Computed sequence edits in a nanobody directed at a bacterial N-acetyltransferase

The target was an N-acetyltransferase from Bacteroidota; the sequence used may be one domain of the full protein. The starting binder was a nanobody of 112 residues. Both chains are numbered sequentially from their first residue, not by an antibody scheme.

Target sequence: MNKEVILNEAEHRFEIQNPEGIAFVEFNLFRNGIVFTHTEVPPALEGNGLAGALAKHVLEYAKAQNWEVLPLCPYIKGYIDRHDEYKSISSLHREK

Starting nanobody sequence: EVQLVESGGGLVQAGGSLRLSCVASGISGKRDAMAWYRQPPGNERDWVATIINEQTYAADSVKGRFTVSRDNAKNTLYLQMNSLEPEDTATYYCWDLDERIWGQGTLVTVSS

Backbone model:
């Protein structure tokens, strides 16, 4: 099973491609940040850790860019809930 | 440098409405991404709504009742709050997602 995350600029999403389908995280960019709007793993690919691999990849990418993250898709938000190292870049986890 | 100033807070009875304003001043570029947050008394600051370009997003707890909008000519962000509930009592802050700055807040108190 392929677990490599690639950027599909034309579709505005990060993808993991396999013969059984494409797992992906859709996004919109703004000047200094990124909105993650939808995460999907095809049923045939479920249970292989692909959503977690996507979440880690996209959050490390945003962190390296020093970007603000608005994690509107439930999976990415939940991932940040469980991984404190990303809370400082998240609009939904921002402390005062 | 950019400064954000909220206004429009006050005391309102449950079921009522308020419109909050957040005026941006200072060196102005495009303000593609702005948000409202709120801090209930004794609690952490919670996300309320965000506008990015022309797309809006809102927390489930306020969806259908609160509407974020803006007037670019006035450099003003708005939050229209309808059907207010006592649980909406909080200090409301605006946030510029690009500049990463907060306003000073405006207090909304909803009485039952």
């Amino acid at each position: 099973m392929n677990k490599e995350v690639i950027l599909n600029e034309a579709e505005h999403r990060f993808e993991i491609q396999n013969p059984e389908g494409i797992a992906f995280v859709e996004f919109n960019l703004f000047r200094n940040g990124i909105v993650f709007t939808h995460t999907e793993v095809p049923p045939a690919l479920e249970g292989n850790g692909l959503a977690g691999a996507l979440a880690k990849h996209v959050l490390e990418y945003a962190k390296a860019q020093n970007w603000e993250v608005l994690p509107l898709c439930p999976y990415i938000k939940g991932y940040i809930d469980r991984h404190d190292e990303y809370k400082s870049i998240s609009s939904l986890h921002r402390e005062k | 440098e950019v400064q954000l100033v909220e206004s429009g807070g006050g005391l309102v009875q449950a079921g009522g409405s308020l419109r909050l304003s957040c005026v941006a001043s200072g060196i102005s570029g495009k303000r593609d991404a702005m948000a409202w947050y709120r801090q209930p008394p004794g609690n952490e600051r919670d996300w309320v709504a965000t506008i990015i370009n022309e797309q809006t997003y809102a927390a489930d707890s306020v969806k259908g009742r609160f509407t974020v909008s803006r007037d670019n000519a006035k450099n003003t962000l708005y939050l229209q709050m309808n059907s207010l509930e006592p649980e909406d009592t909080a200090t409301y802050y605006c946030w510029d997602l690009d500049e990463r700055i907060w306003g000073q807040g405006t207090l909304v108190t909803v009485s039952s």

The starting design was modelled against strand residues F30, V35, E68 and L70 of the target and the neighboring loops. On the binder, A33, I52 and L97 packed against target F30, T50 against L70, and Y57 and W47 against L72. In the third loop, D98 and E99 engaged target R31, and the side chain of R100 hydrogen-bonded to the backbone of N66. W95 lay against target R94. Structures and outcomes alike were computed, and no experiment has yet tested any of them. Each trial below was compared with the reference, meaning the best design so far.

Trial 1 made the edits Y57W and D98V. Y57 had packed on target L72; D98 had packed on R31 and hydrogen-bonded to N32 through both its backbone and its side chain. Relative to the reference, the pair was predicted to weaken association with the target greatly. The model gave no reliable placement for either new residue. Valine cannot replace the polar side-chain bond of D98, which may have contributed, but the two edits were not separated. The reference was unchanged.

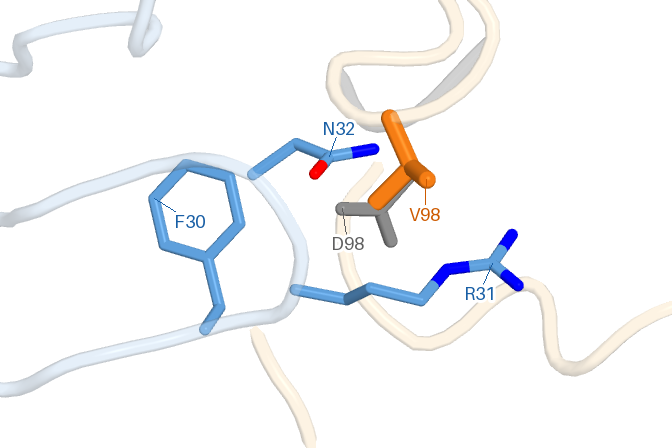
Close-up of D98V with target residues F30, R31 and N32; the old side chain is gray, the new one orange and the target blue. Throughout, dashed lines are the polar contacts of just the one model drawn; the text goes by what most predictions agree on, which may be fewer bonds.

Trial 2 made the edits D98Q and R100A. D98 held the contacts with R31 and N32 just described, and the R100 side chain bonded to the backbone of target N66. Our calculations indicated that the pair disfavored complex formation. The new side chains could not be placed with confidence. Alanine has no polar group with which to replace the R100 bond, a possible part of the loss. The starting design remained the reference.

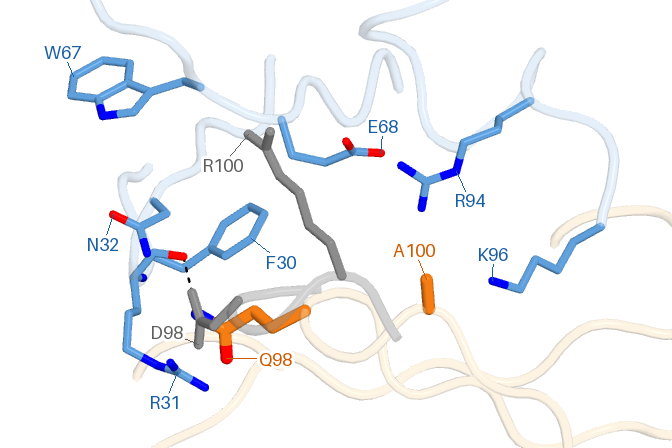
Close-up of D98Q and R100A with target residues F30, R31, N32, W67, E68, R94 and K96.

Trial 3 made the edits T50W and W95E. T50 had packed on target L70 alone, and W95 on R94. With both edits in place, predicted binding went up by a large margin. W50 now packed on L70, P71, L72 and L92, while E95 formed a salt bridge with R94, although it also sat near the like-charged E68. The broad aromatic side chain probably covered more of the hydrophobic surface, but the share owed to each edit is unknown. W50 and E95 were carried forward in the new reference.

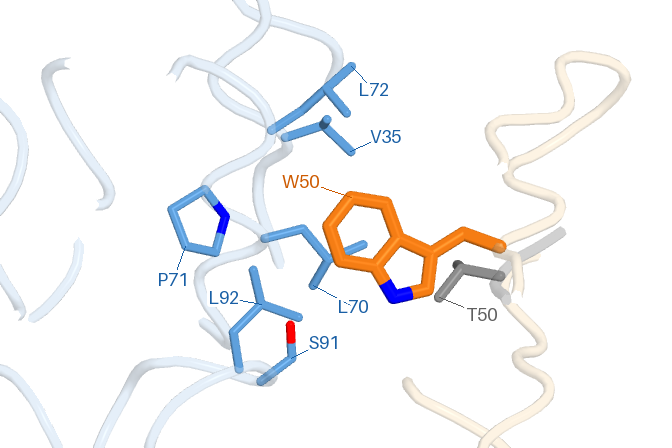
Close-up of T50W with target residues V35, L70, P71, L72, S91 and L92.

Trial 4 made the edits R31N, L97P and R100Y. The binder's own R31 had no steady contact, L97 packed on target F30 and L70, and R100 bonded to the backbone of N66. Relative to the reference, the three edits were predicted to weaken association greatly. P97 kept F30 but lost L70, Y100 only came near E68, and W50 lost L72 and L92. Reduced hydrophobic contact is a likely factor, though no single edit can be blamed. The reference stood.

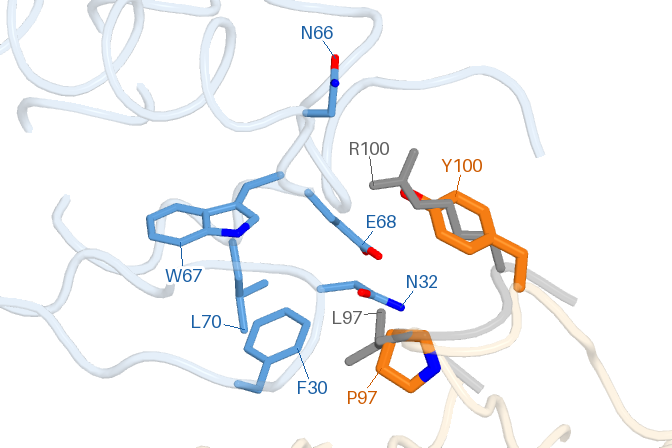
Close-up of R100Y and L97P with target residues F30, N32, N66, W67, E68 and L70.

Trial 5 made the edits A33W, W50F and R100A. A33 had packed on target F30, W50 on L70, P71, L72 and L92, and R100 had bonded to the backbone of N66. Our calculations indicated that this combination strongly disfavored complex formation. No dependable arrangement emerged for the new residues. Phenylalanine is smaller than tryptophan and may have covered less of the leucine-rich patch, but the edits came together. The reference was kept.

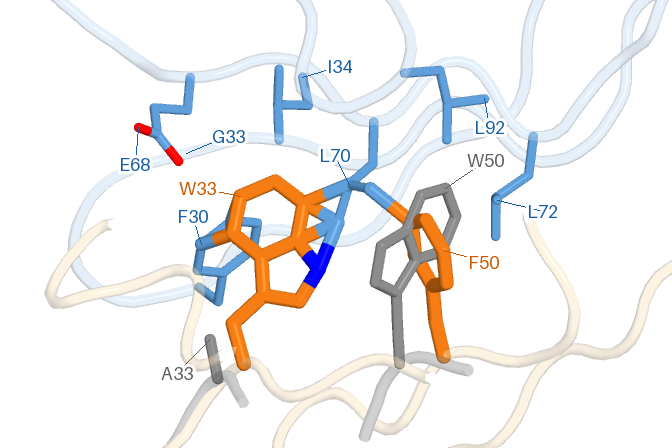
Close-up of W50F and A33W with target residues F30, G33, I34, E68, L70, L72 and L92.

Trial 6 made the edits A33V and D98V. A33 packed on target F30. D98 packed on F30 and R31, formed a salt bridge with R31, and bonded to N32 through backbone and side chain. With both edits in place, predicted binding went down sharply. The modelled contacts were too uncertain to interpret. Uncharged valine could not maintain the salt bridge, which may have mattered in this loop. Neither edit was carried forward.

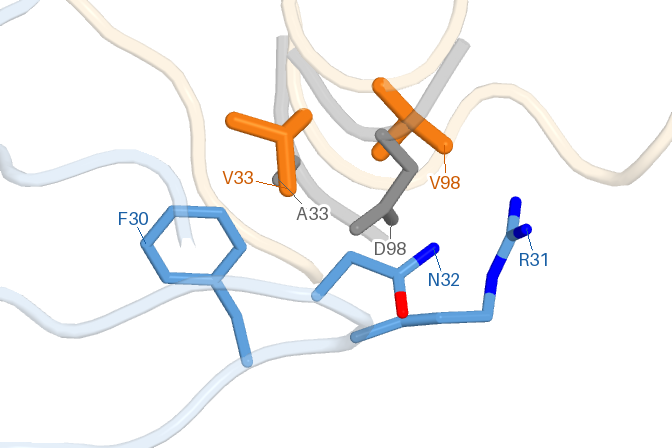
Close-up of D98V and A33V with target residues F30, R31 and N32.

Trial 7 made the edits W50T, Q55S and R100Y. W50 packed on target L70, P71, L72 and L92, Q55 was only close to N28, and R100 bonded to the backbone of N66. Relative to the reference, the set was predicted to weaken association greatly. Again, the new side chains had no trustworthy positions. Threonine is much smaller than tryptophan, so lost hydrophobic cover is a plausible contributor. The reference stayed in place.

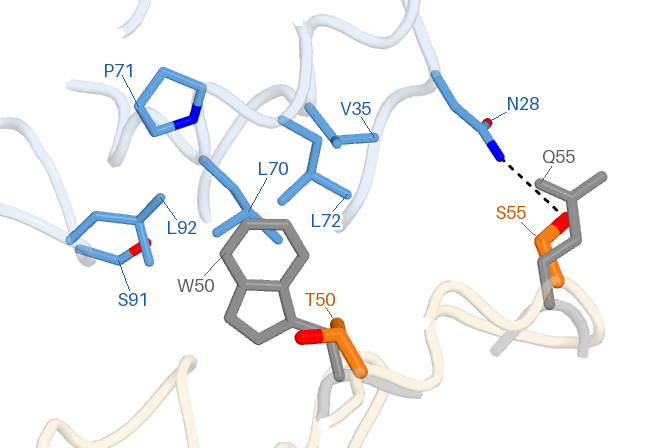
Close-up of W50T and Q55S with target residues N28, V35, L70, P71, L72, S91 and L92.

Trial 8 made the edits I52N, L97M and D98Y. I52 packed on target F30, V35 and L70, L97 on F30 and L70, and D98 held R31 and N32. Our calculations indicated that the set strongly disfavored complex formation. The N52 side chain bonded to the backbone of L29, M97 packed on F30, E68 and L70, and Y98 packed on R31 and N32. W50 lost L72 and L92, and E99 lost its salt bridge with R31. Putting polar asparagine in place of isoleucine probably cost hydrophobic packing. The reference did not change.

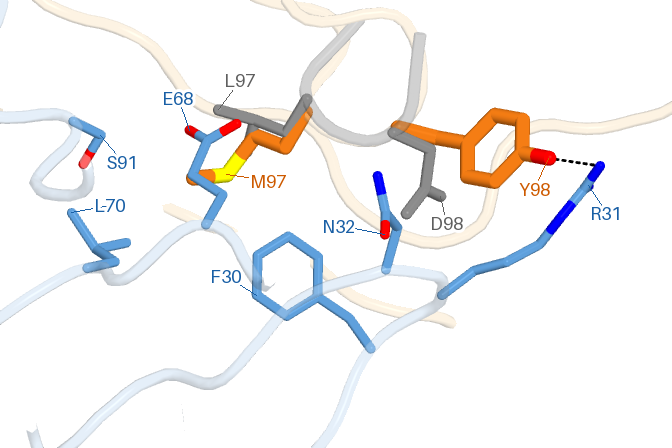
Close-up of D98Y and L97M with target residues F30, R31, N32, E68, L70 and S91.

Trial 9 made the edits Y57W and L97W. Y57 hydrogen-bonded to target N28 and packed on L72; L97 packed on F30 and L70. With both edits in place, predicted binding went down sharply. The pose shifted: W57 packed on T37 and L72, while W97 reached F30, G33, V35, E68, L70 and S91 and bonded to S91. R100 lost its bond to N66 and came near the like-charged R94. The contacts do not explain so large a loss, given the added packing. Both edits were set aside.

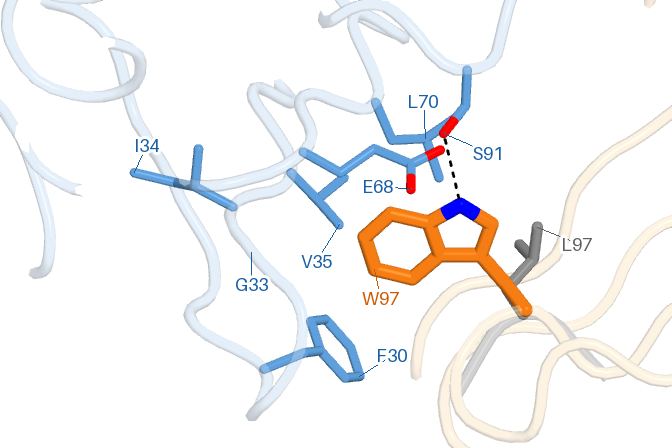
Close-up of L97W, with the old binder laid onto the new pose, showing target residues F30, G33, I34, V35, E68, L70 and S91.

Trial 10 made the edits A33P and D98Y. A33 packed on target F30, and D98 combined packing on F30 and R31 with a salt bridge to R31 and bonds to N32. Relative to the reference, the pair was predicted to weaken association greatly. P33 still packed on F30, and Y98 packed on R31 and N32. L97 lost F30, and E99 lost its salt bridge with R31. Neutral tyrosine could not replace the charge of D98, one likely cost. The reference was retained.

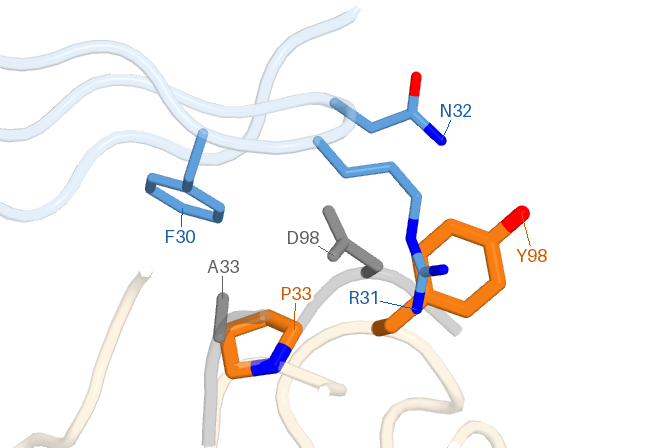
Close-up of D98Y and A33P with target residues F30, R31 and N32.

Trial 11 made the edits W50Y and I52T. W50 packed on target L70, P71, L72 and L92, and I52 on F30, V35 and L70. Our calculations indicated that the pair strongly disfavored complex formation. In a shifted pose, Y50 bonded to N28 and packed on V35, L70 and L72, whereas T52 had no steady contact. Threonine's smaller, more polar side chain may suit this hydrophobic site poorly. The previous residues were kept.

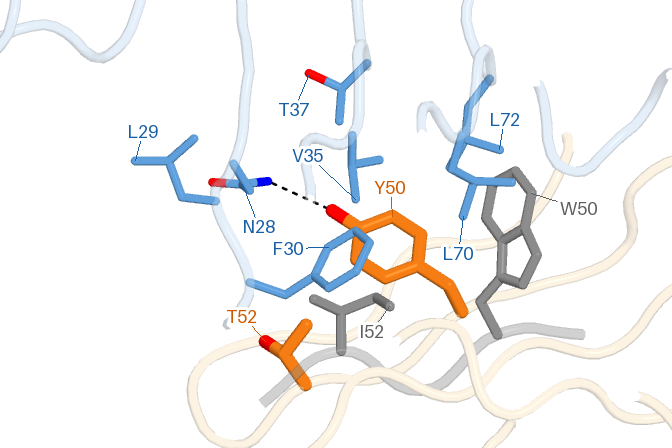
Close-up of W50Y and I52T with target residues N28, L29, F30, V35, T37, L70 and L72.

Trial 12 made the edits K30S, W50T and E95W. K30 was merely near target R31, W50 packed on L70, P71, L72 and L92, and E95 paired with R94 while lying near E68. With these edits in place, predicted binding went down sharply. S30 stayed near R31, T50 touched only L70, and W95 packed on R94. Two of the edits restored starting residues, so the loss agrees with trial 3; reduced hydrophobic cover at position 50 is a likely part. The reference held.

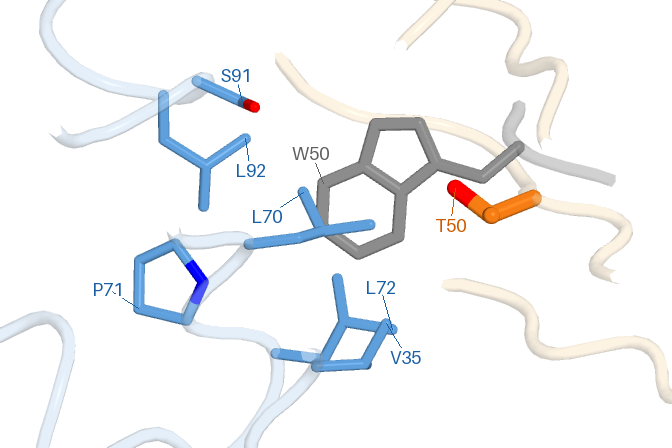
Close-up of W50T with target residues V35, L70, P71, L72, S91 and L92.

Trial 13 made the edits I52L and D98Q. I52 packed on target F30, V35 and L70; D98 held R31 and N32 by its salt bridge and hydrogen bonds. Relative to the reference, the pair was predicted to weaken association. L52 kept all three packing contacts. Q98 bonded to the side chain and backbone of R31, but E99 lost its salt bridge there. Loss of negative charge at position 98 may have contributed. Neither edit was adopted.

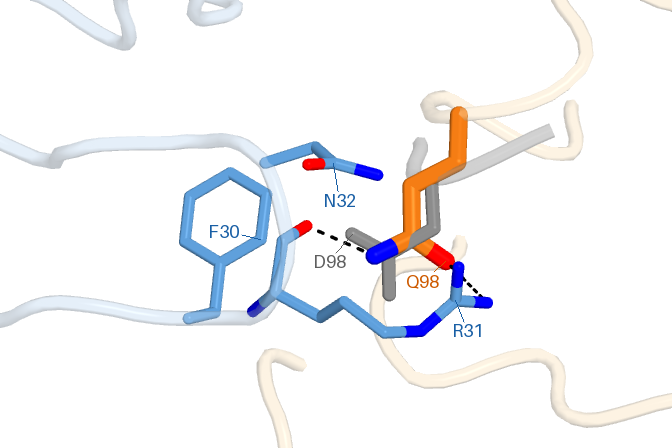
Close-up of D98Q with target residues F30, R31 and N32.

Trial 14 made the edits A33V, Y57W and L97W. A33 packed on target F30, Y57 bonded to N28 and packed on L72, and L97 packed on F30 and L70. Our calculations indicated that the set favored complex formation. The pose shifted; V33 packed on F30, W57 on T37 and L72, and W97 on F30, N32, G33, V35, E68 and L70, with bonds to N32 and S91. E95 lost its salt bridge with R94. Trial 9 had the same two tryptophans without A33V, so valine made the difference in their presence, perhaps through its larger hydrophobic side chain. All three edits entered the new reference.

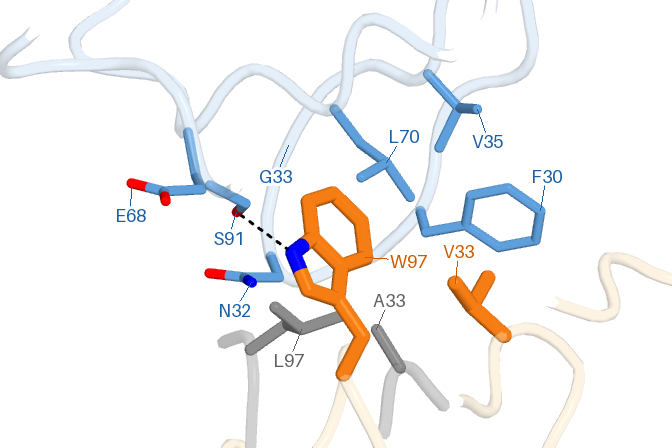
Close-up of L97W and A33V with target residues F30, N32, G33, V35, E68, L70 and S91.

Trial 15 made the edits D98V and R100D. In this reference, D98 packed on target F30 and R31 and its side chain bonded to the backbone of R31 and N32; R100 bonded to and packed on N32. With both edits in place, predicted binding went up. V98 packed on F30, R31 and N32, while D100 had no steady contact. Valine's hydrophobic side chain may suit F30 in the loop containing W97, but the contacts do not show why losing the polar bonds helped. V98 and D100 were carried forward.

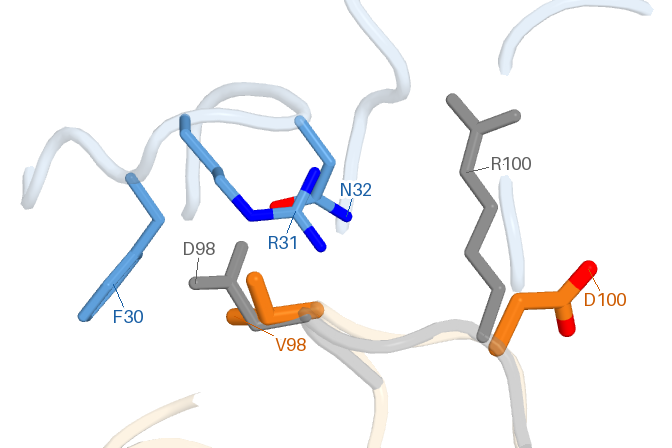
Close-up of D98V and R100D with target residues F30, R31 and N32.

Trial 16 made the edits E95D and W97Y. E95 now formed a salt bridge with target K96, and W97 packed on F30, N32, G33, I34, V35, E68 and L70 while bonding to N32 and S91. Relative to the reference, the pair was predicted to weaken association greatly. The model settled on no clear contacts for either replacement. Tyrosine's smaller ring system may have filled the site less well, though aspartate's shorter side chain could also have contributed. The reference was unchanged.

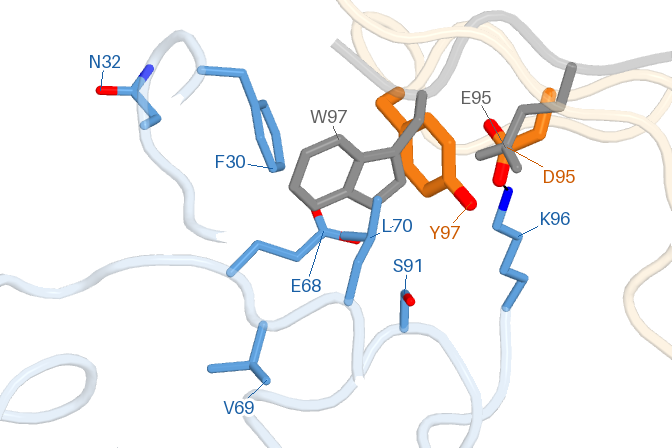
Close-up of W97Y and E95D with target residues F30, N32, E68, V69, L70, S91 and K96.

Trial 17 made the edits W50Y, I52Q and E99Y. W50 packed on target L70, L72 and L92, I52 on V35 and L72, and E99 formed a salt bridge with R31. Our calculations indicated that the set strongly disfavored complex formation. The new side chains could not be located confidently. Tyrosine cannot supply the negative charge of E99, a possible contributor alongside the changes at 50 and 52. The reference therefore remained the design from trial 15.

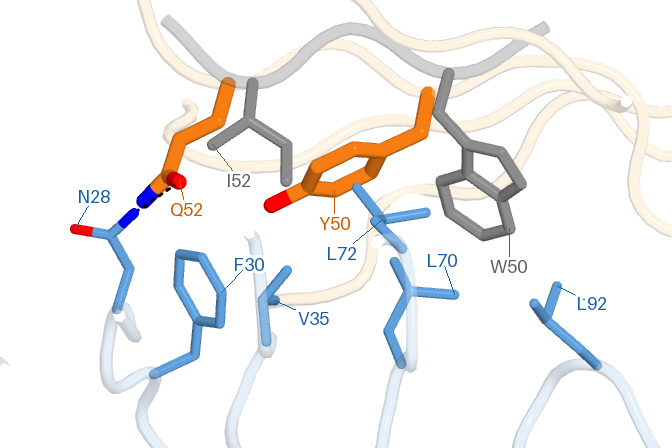
Close-up of W50Y and I52Q with target residues N28, F30, V35, L70, L72 and L92.

That design was the overall best, predicted to bind far better than the starting nanobody. It carried A33V, T50W, Y57W, W95E, L97W, D98V and R100D.

Final nanobody sequence: EVQLVESGGGLVQAGGSLRLSCVASGISGKRDVMAWYRQPPGNERDWVAWIINEQTWAADSVKGRFTVSRDNAKNTLYLQMNSLEPEDTATYYCEDWVEDIWGQGTLVTVSS

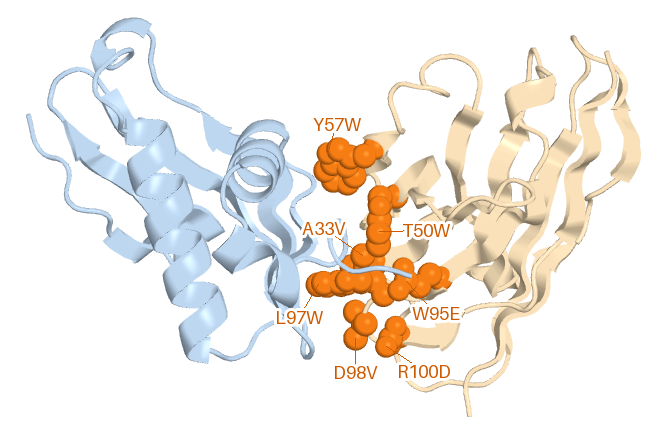
The whole final complex, with the target pale blue, the binder pale orange and the side chains that differ from the start shown as orange spheres.

The predictions favor a binder that covers this target's hydrophobic strands with large side chains and places negative charge near its basic residues. Position 50 favored tryptophan over L70, L72 and L92; every set that replaced it with threonine, phenylalanine or tyrosine fared far worse, always alongside other edits. Position 52 should stay aliphatic: sets with asparagine, threonine or glutamine lost heavily, and even leucine, tested with D98Q, brought no gain. Tryptophan at 97, against F30, V35 and L70, should be paired with valine at 33, since the two tryptophans at 57 and 97 failed without it. Position 98 depended on its surroundings: valine accompanied losses beside L97 but a gain beside W97, together with R100D. Glutamate is favored at 95, near K96, and at 99, opposite R31, although neither was tested alone. The predictions advise against small or polar replacements at 50 and 52, and against judging an edit at 97 or 98 apart from its neighbors.